Mutating a nanobody against a PadR-family regulator

The target is the transcription regulator PadR N-terminal domain-containing protein.

Target sequence: MMRNIFMGFIRIHLLHHASEGEIFGAEMMAELRRHGYLISSGTLYPILHSLEKDGYLTRRDEVVRGKVRKYYRITEKGINALEDAKKKIQELTEEVM

Starting nanobody, numbered sequentially along the chain: QVKLEESGGGLVQAGGSLRLSCAASERIFSDYFMAWFRQAPGAEREFVAVIFWSDDDTYYADSVKGRFTISRDNAKVTVYLQMNNLKREDTAVYFCAVGRDFVPVSPNPPLLYWGQGTQVTVSS

The two are predicted to dock like this:
């Protein structure tokens, strides 16, 4: 149960940062660590791919120093999902805090 | 339930080395990690090192970078912590832990299965 809750928080973190601008994997690993989540690339990239596949993020590729870097930005569907999540977080906070 | 058995603790002089081992009772799958935490007397438990099973990614607390090395043996489902240049502040009970997907980096991380701990004492 608790793992699924924290995996949900991680997805909300990713959507939030994607709403502020384009994001990429290495940046998000560092950002999640600051929020108390140490995550490997082998775990993070499937999460980003799932968010893209489900329509919450869109991806563009760019060659940076001869290597492909995947940039993600939030979609309209992603913004709506983030706003719904924020509303539920506020309601939960008022109930349990 | 997975059971973890730590070994290799003991008394060592400052500047010395120890190697800790942690064996898991069950198979570890690719979305798992194994980690070491430690707790000094009167202190909160703190993260030391982690190895992720899928890609062998490793991470270290700043206080141990360059001195400690985490490694694993897939055949035995065993993780090791090689501790070099030990200092008095490394004195603690060292706990092995196993979990999935990510390490919650906090003093008492939920979602982990814990070993019983092994004492490391560094004398001056």
């Amino acid at each position: 149960m608790m793992r699924n809750i924290f995996m949900g928080f991680i997805r909300i973190h990713l959507l939030h940062h994607a709403s502020e601008g384009e994001i990429f994997g290495a940046e998000m690993m560092a950002e999640l660590r600051r929020h108390g989540y140490l995550i490997s690339s082998g775990t993070l990239y499937p999460i980003l791919h799932s968010l893209e596949k489900d329509g919450y993020l869109t991806r563009r590729d760019e060659v940076v120093r001869g290597k492909v870097r995947k940039y993600y930005r939030i979609t309209e569907k992603g913004i709506n999902a983030l706003e719904d999540a924020k509303k539920k977080i506020q309601e939960l906070t008022e109930e349990v805090m | 339930q997975v059971k973890l058995e730590e070994s290799g603790g003991g008394l060592v002089q400052a500047g010395g080395s120890l190697r800790l081992s942690c064996a898991a009772s069950e198979r570890i799958f690719s979305d798992y990690f194994m980690a070491w935490f430690r707790q000094a007397p009167g202190a909160e438990r703190e993260f030391v090192a982690v190895i992720f099973w899928s890609d062998d990614d490793t991470y270290y607390a700043d206080s141990v970078k360059g001195r400690f090395t985490i490694s694993r043996d897939n055949a035995k489902v065993t993780v090791y912590l090689q501790m070099n240049n030990l200092k008095r502040e490394d004195t603690a009970v060292y706990f092995c832990a196993v979990g999935r997907d990510f390490v919650p980096v906090s003093p008492n991380p939920p979602l982990l299965y814990w070993g019983q701990g092994t004492q490391v004492t560094v004398s001056s």

All structures and binding outcomes here are computed predictions, with no affinity measurements behind them.

1. Q: Binder Phe33 (CDR1) has no stable contact, while Val105 (CDR3) lies against target Gly36 and Leu38, hydrogen-bonding to the Gly36 backbone. What do F33L and V105A do? A: The variant is a better predicted binder and becomes the reference. Leu33 grazes target Leu38 and Ala105 loses contact. The binder shifts, letting its Asp31 hydrogen-bond to target Ser40 and Gly42, which may explain the gain.

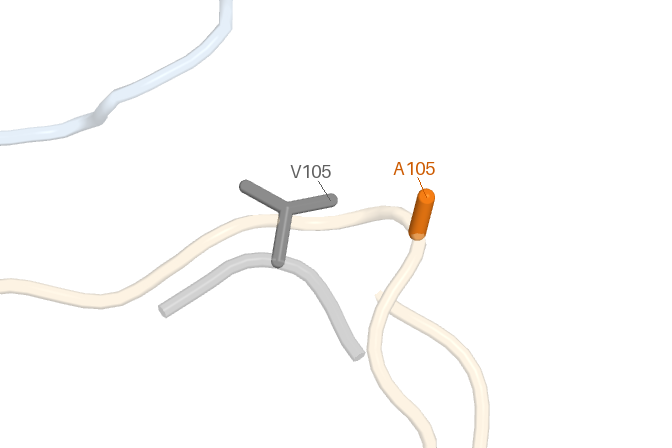
V105A, with the old binder laid onto the new pose (old side chain gray, new orange; target residues would be blue, but none is close enough). Here and below, any dashes link polar atoms that lie close in one sampled model; the text counts only contacts that most of the models share.

2. Q: In CDR3, Asp101 forms a salt bridge with target Arg3 and a hydrogen bond with Thr43, and Pro104 rests on target Leu38. How do D101L and P104N fare? A: They give a far poorer predicted binder that cannot be placed reliably. Leucine can make neither polar interaction, a likely cost, though Asn104 may contribute.

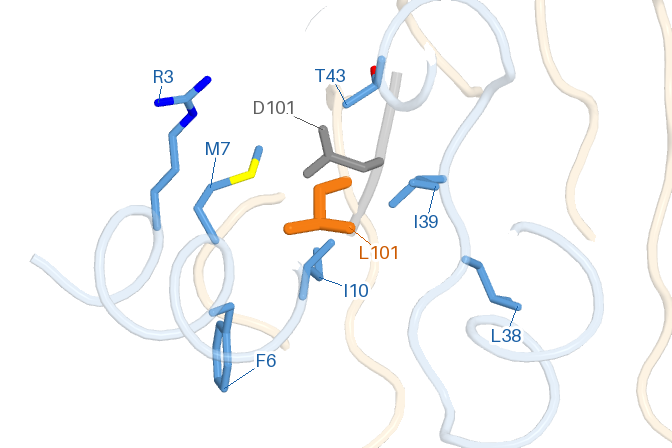
D101L near target Arg3, Ile39 and Thr43.

3. Q: Binder Tyr32 and Val50 brush target Ser40 and Leu38 respectively, and Pro110 leans on target Arg3. What follows from Y32F, V50G and P110V? A: The result is a far poorer predicted binder, with no dependable pose. These modest contacts hardly explain it; altered loop support is one possibility.

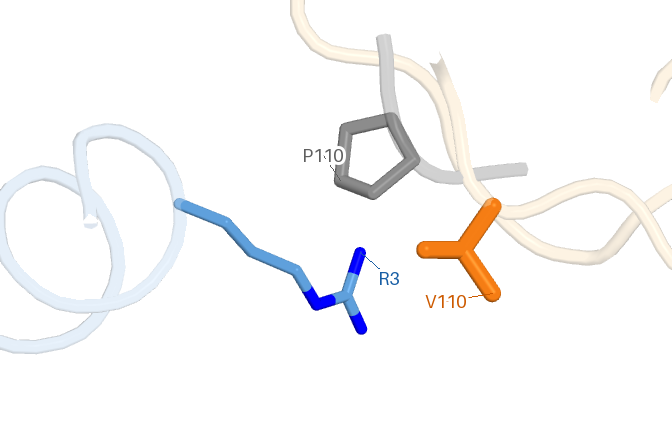
P110V beside target Arg3.

4. Q: Binder Arg100 hydrogen-bonds through its backbone to target Ser40 and touches Gly42, while Pro104 meets target Leu38. What about R100L with P104S? A: This is a comparable predicted binder, and the reference stays. Leu100 keeps the same contacts, probably because backbone bonds need no particular side chain. Ser104 still meets Leu38 and adds a backbone bond to target Gly36.

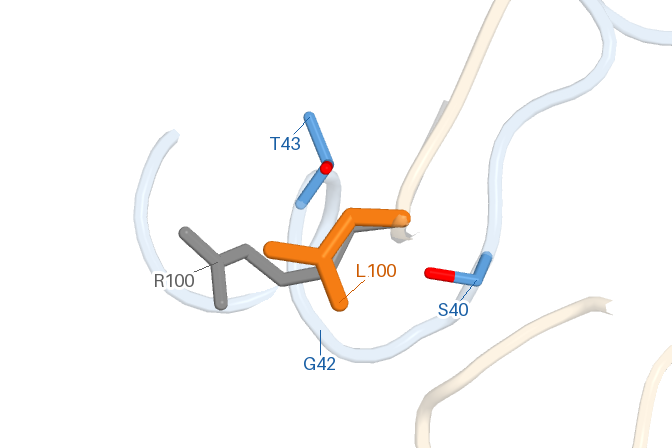
R100L with target Ser40, Gly42 and Thr43.

5. Q: Binder Tyr59 (CDR2), Phe102 and Pro104 all touch target Leu38; Tyr59 also meets target Arg33, and Phe102 bonds to the Leu38 backbone. What do Y59V, F102D and P104K bring? A: They make a far poorer predicted binder of uncertain placement. Adding charges beside a greasy leucine while shrinking the tyrosine plausibly spoils its surroundings.

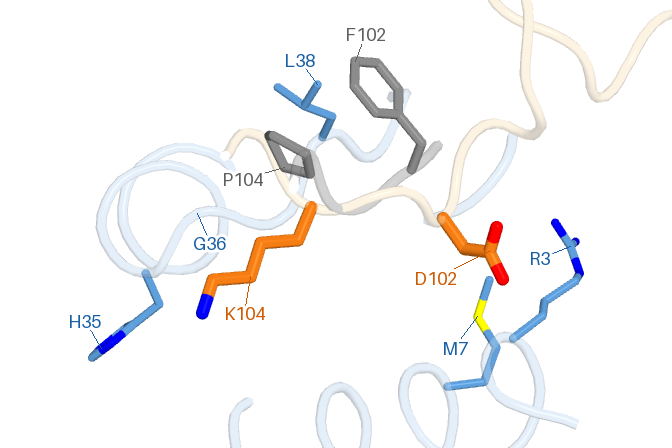
F102D and P104K near target Arg3, Gly36 and Leu38.

6. Q: Binder Asp55 (CDR2) and Asp101 form salt bridges with target Arg33 and Arg3 respectively. How does D55E with D101S compare? A: It is a poorer predicted binder, lacking a trustworthy pose. Serine gives up the charge facing Arg3, and the longer glutamate may fit less well.

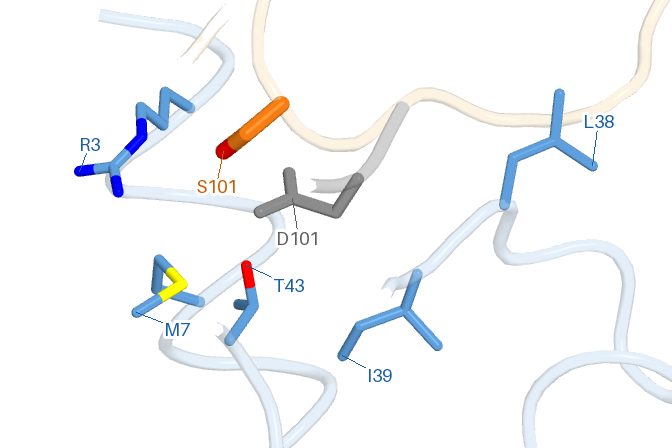
D101S near target Arg3, Ile39 and Thr43.

7. Q: Binder Val103 sits against target Phe6 and Tyr37. What does V103T do alone? A: It yields a better predicted binder, the new reference. Threonine has nearly valine's shape and keeps both contacts. Its hydroxyl may suit a partly exposed position, but the contacts do not explain the gain.

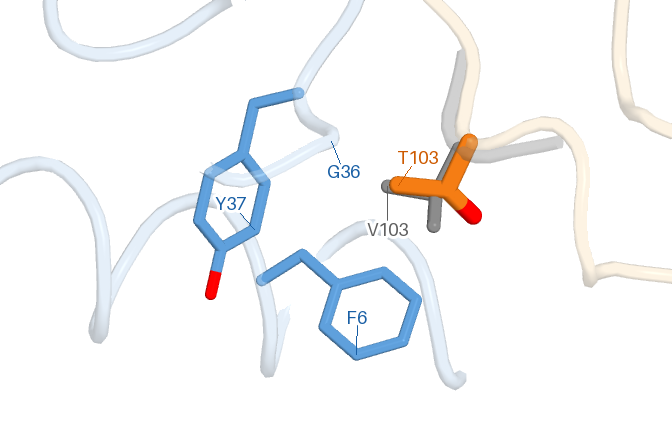
V103T with target Phe6, Gly36 and Tyr37.

8. Q: Binder Ser54 (CDR2) grazes target Ser41, and Phe102 touches target Leu38 and bonds to its backbone. What comes of S54Q and F102W? A: The variant is a poorer predicted binder. Gln54 brushes target Gly42, while Trp102 keeps the backbone bond and reaches the helix carrying target Met2, Arg3, Phe6 and Met7. The binder shifts and loses its Asp55 salt bridge. Extra hydrophobic contact seems no guarantee of improvement.

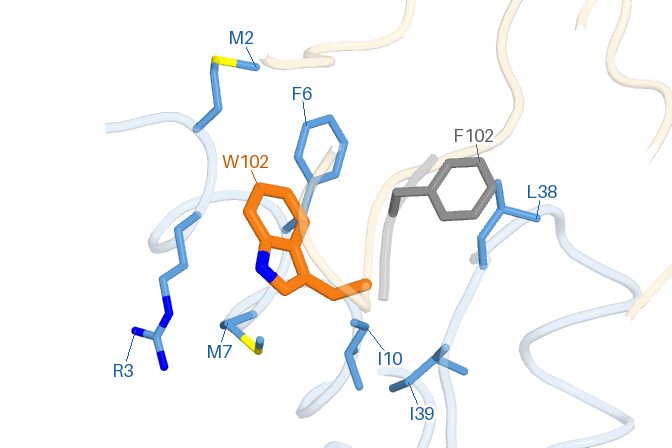
F102W among target Met2, Arg3, Phe6, Met7 and Leu38.

9. Q: Binder Arg100 bonds through its backbone to target Ser40, and Asp101 engages target Arg3 and Thr43. What happens with R100N and D101L? A: A far poorer predicted binder results, with no reliable pose. Since position 100 accepted leucine earlier, suspicion falls on losing Asp101, although that change is not isolated.

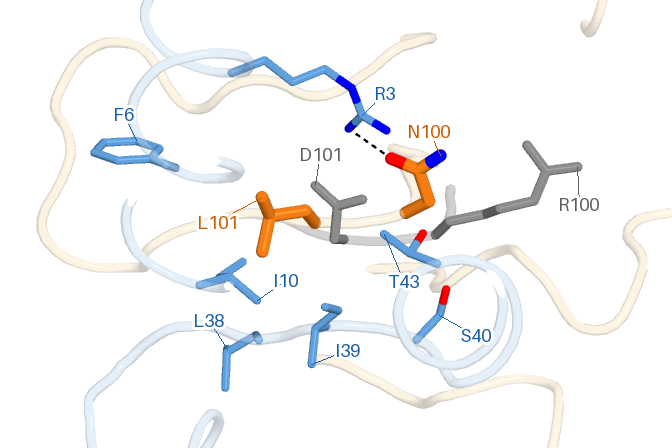
D101L and R100N near target Arg3, Ser40 and Thr43.

10. Q: Binder Leu33 lightly touches target Leu38 and Ser40, and Ser54 skims target Ser41. How do L33R and S54K fare? A: Together they make a far poorer predicted binder that finds no convincing position. Long, positive side chains may crowd this loop and be repelled by nearby target arginines.

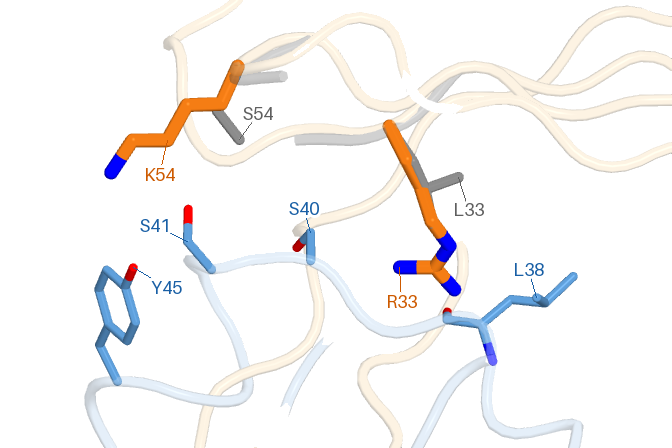
L33R and S54K laid onto the earlier pose, near target Leu38, Ser40 and Ser41.

11. Q: Binder Leu33 grazes target Leu38 and Ser40, while Thr103 contacts target Phe6 and Tyr37. What do L33F and T103I do? A: This variant is a far poorer predicted binder. Phe33 makes no lasting contact, Ile103 moves to target Leu38, and binder Asp31 loses its bond to Ser40. The shifted pose resembles the starting one, suggesting that earlier gains are undone.

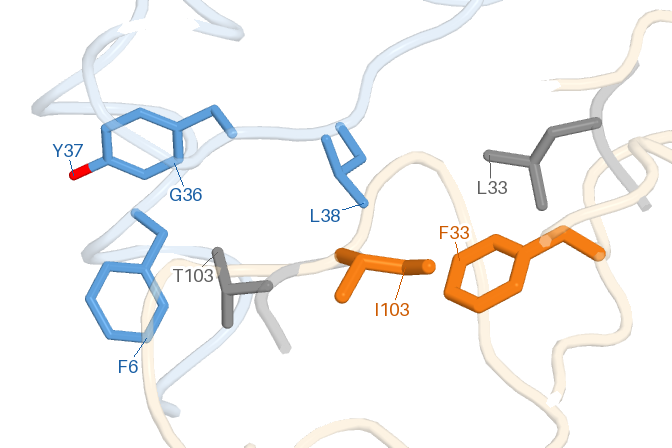
T103I and L33F with target Phe6, Tyr37 and Leu38.

12. Q: In CDR2, Phe52 covers target Arg33, Leu38, Ile39 and Ser40, and Tyr59 adjoins the first two. What follows from F52Y and Y59G? A: The pair gives a far poorer predicted binder, without a credible pose. Glycine removes an aromatic surface, and the hydroxyl added at 52 may lack room.

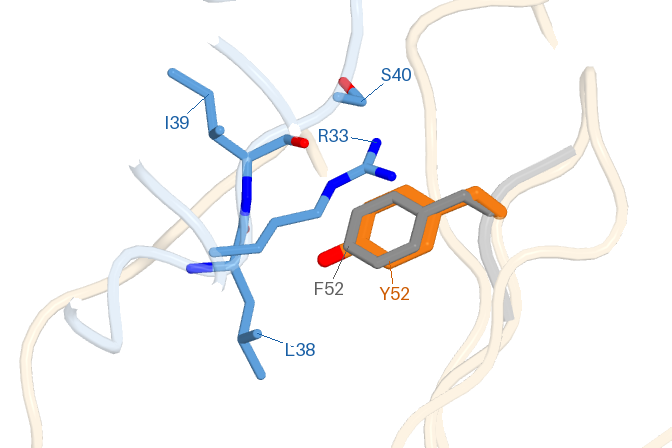
F52Y laid onto the earlier pose, with target Arg33, Leu38, Ile39 and Ser40.

13. Q: Binder Asp56 (CDR2) has no stable contact, and Phe102 meets target Leu38 and bonds to its backbone. What about D56G and F102G? A: The variant is a better predicted binder and takes over as reference. Gly56 makes no contact, and Gly102 keeps the backbone bond. The pose shifts, settling binder Leu33 and Val50 against Leu38, though the Asp55 salt bridge goes. Either glycine might let its loop seat more comfortably.

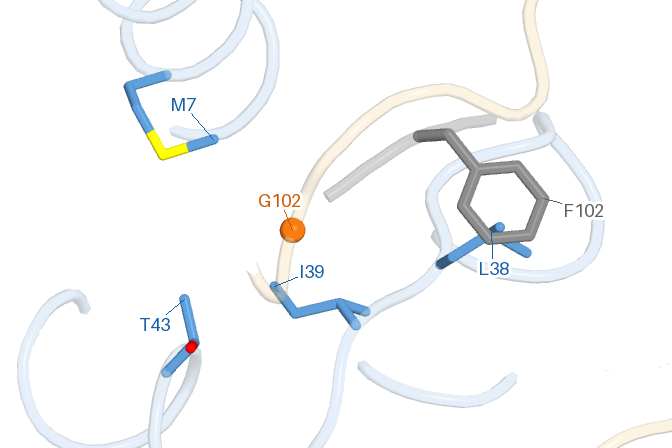
F102G, with the old binder laid onto the new pose, near target Met7, Leu38, Ile39 and Thr43.

14. Q: In CDR3, Pro107 and Pro110 make no steady contact, while Leu111 touches target Met2 and Phe6. What do P107Q, P110L and L111F bring? A: They produce a better predicted binder, which becomes the reference. Gln107 reaches target Phe6, Leu110 takes over Met2 and Phe6, and Phe111 meets Leu38. Fuller coverage of these hydrophobic residues probably helps, though no single mutation can be credited.

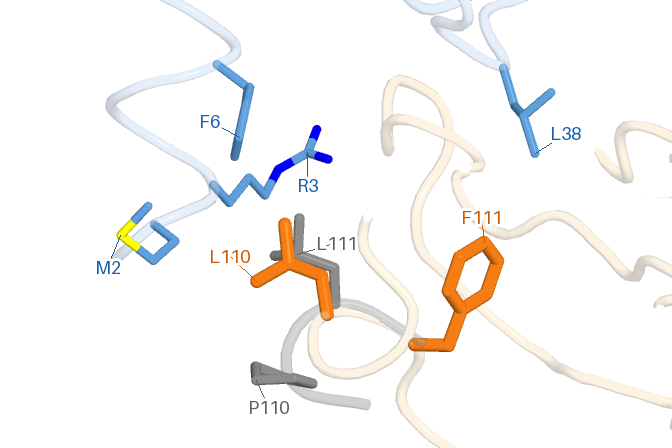
L111F and P110L with target Met2, Arg3, Phe6 and Leu38.

15. Q: Binder Gly102 bonds to the backbone of target Leu38, and Phe111 lies against that residue. How do G102S and F111T compare? A: They leave a far poorer predicted binder. It adopts a different pose, with Ser102 just reaching target Ser50 and Thr111 out of contact. Losing the ring beside Leu38, or glycine's flexibility, could be responsible.

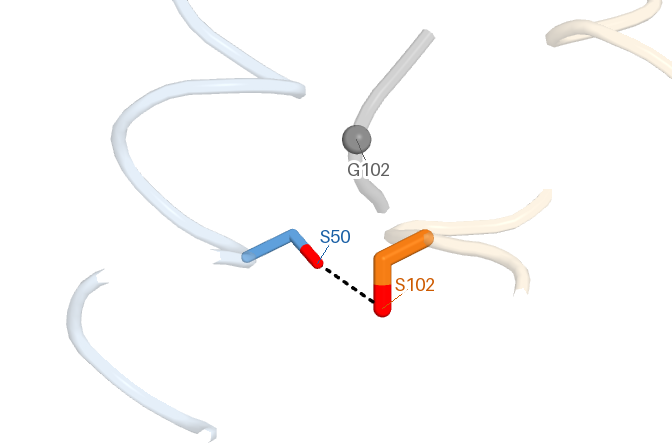
G102S, with the old binder laid onto the new pose, near target Ser50.

16. Q: Binder Phe52 spans target Arg33 and Leu38 to Ser40, Arg100 sits by the like-charged target Arg3, and Pro104 touches target Phe6 and Tyr37. What comes of F52H, R100F and P104S? A: The outcome is a far poorer predicted binder. His52 loses Arg33, Ser104 loses Tyr37, and binder Ser54 and Asp101 each lose a hydrogen bond. These losses apparently outweigh Phe100 reaching Phe6 and a new salt bridge from binder Asp31 to Arg3.

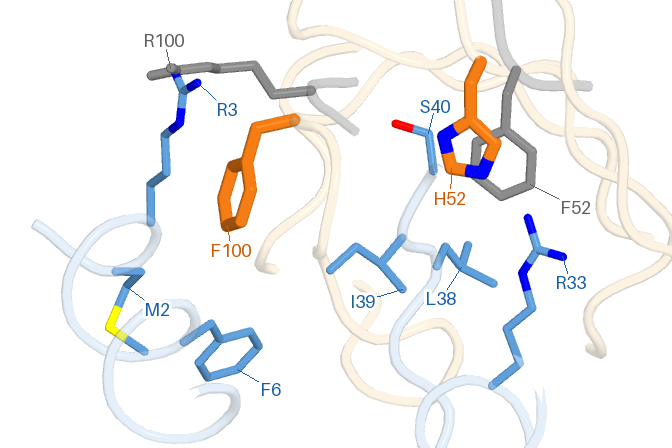
F52H and R100F near target Arg3, Phe6, Arg33 and Leu38.

17. Q: Binder Asp55 now skims target Ser40 and Ser41. What does D55E do alone? A: It gives a poorer predicted binder. Glu55 hydrogen-bonds to Ser41, but neighboring binder Ser54 loses its bond to Ser40. The longer side chain seems to trade away a more useful interaction.

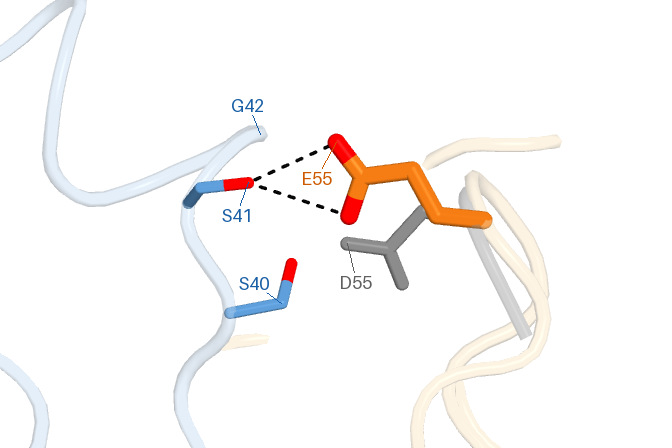
D55E with target Ser40, Ser41 and Gly42.

18. Q: Binder Leu33 rests on target Leu38, and Asp55 brushes target Ser40 and Ser41. What happens with L33Q and D55G? A: The variant is a far poorer predicted binder. Gln33 only grazes Leu38, Gly55 loses contact, and binder Phe52 and Ser54 let go of target Arg33 and Ser40 respectively. Weaker hydrophobic contact and a looser CDR2 may both contribute.

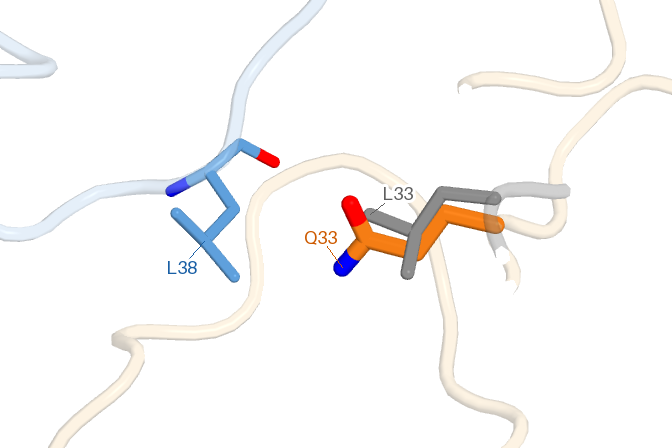
L33Q beside target Leu38.

19. Q: Binder Leu33 contacts target Leu38, Tyr59 target Arg33, and Leu110 target Met2 and Phe6. How do L33E, Y59R and L110Q fare? A: They make a far poorer predicted binder, with no dependable placement. Polar groups replace leucines at hydrophobic contacts, and arginine would face arginine, all plausibly unfavorable.

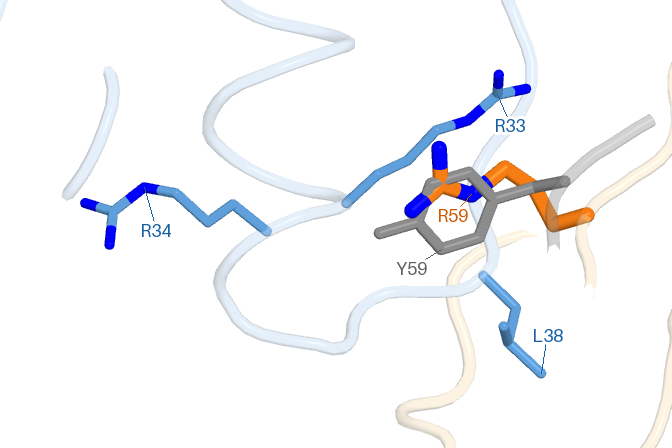
Y59R near target Arg33, Arg34 and Leu38.

The best design is variant 14, carrying F33L, D56G, F102G, V103T, V105A, P107Q, P110L and L111F. It is a far better predicted binder than the starting nanobody, and its interface is modelled with confidence.

Final sequence: QVKLEESGGGLVQAGGSLRLSCAASERIFSDYLMAWFRQAPGAEREFVAVIFWSDGDTYYADSVKGRFTISRDNAKVTVYLQMNNLKREDTAVYFCAVGRDGTPASQNPLFLYWGQGTQVTVSS

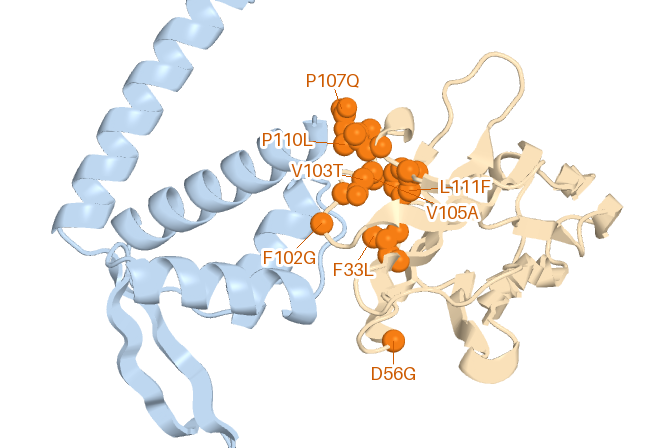
The final complex, target pale blue and binder pale orange, with side chains that differ from the start as orange spheres.

The predictions favor a binder that grips the target's Gly36–Ser40 loop. Target Leu38 suits hydrophobic neighbors, supplied by binder Leu33, Phe47, Val50, Phe52 and Phe111, while binder Gly102, Thr103 and Ala105 bond to the loop's backbone. On the adjacent helix, target Phe6 is covered by binder Pro104, Gln107 and Leu110, the last also reaching Met2.

Short polar side chains suit the edges: binder Asp101 bonds to target Ser40 and Thr43, and Ser54 to Ser40. Target Arg33 takes a salt bridge from binder Asp57, with the rings of Phe52 and Tyr59 alongside.

The predictions disfavor lengthening binder Asp55. Less certainly, because these mutations came in groups, they also argue against replacing Asp101, disturbing the CDR2 aromatics, or putting charged or polar side chains at position 33, beside target Leu38.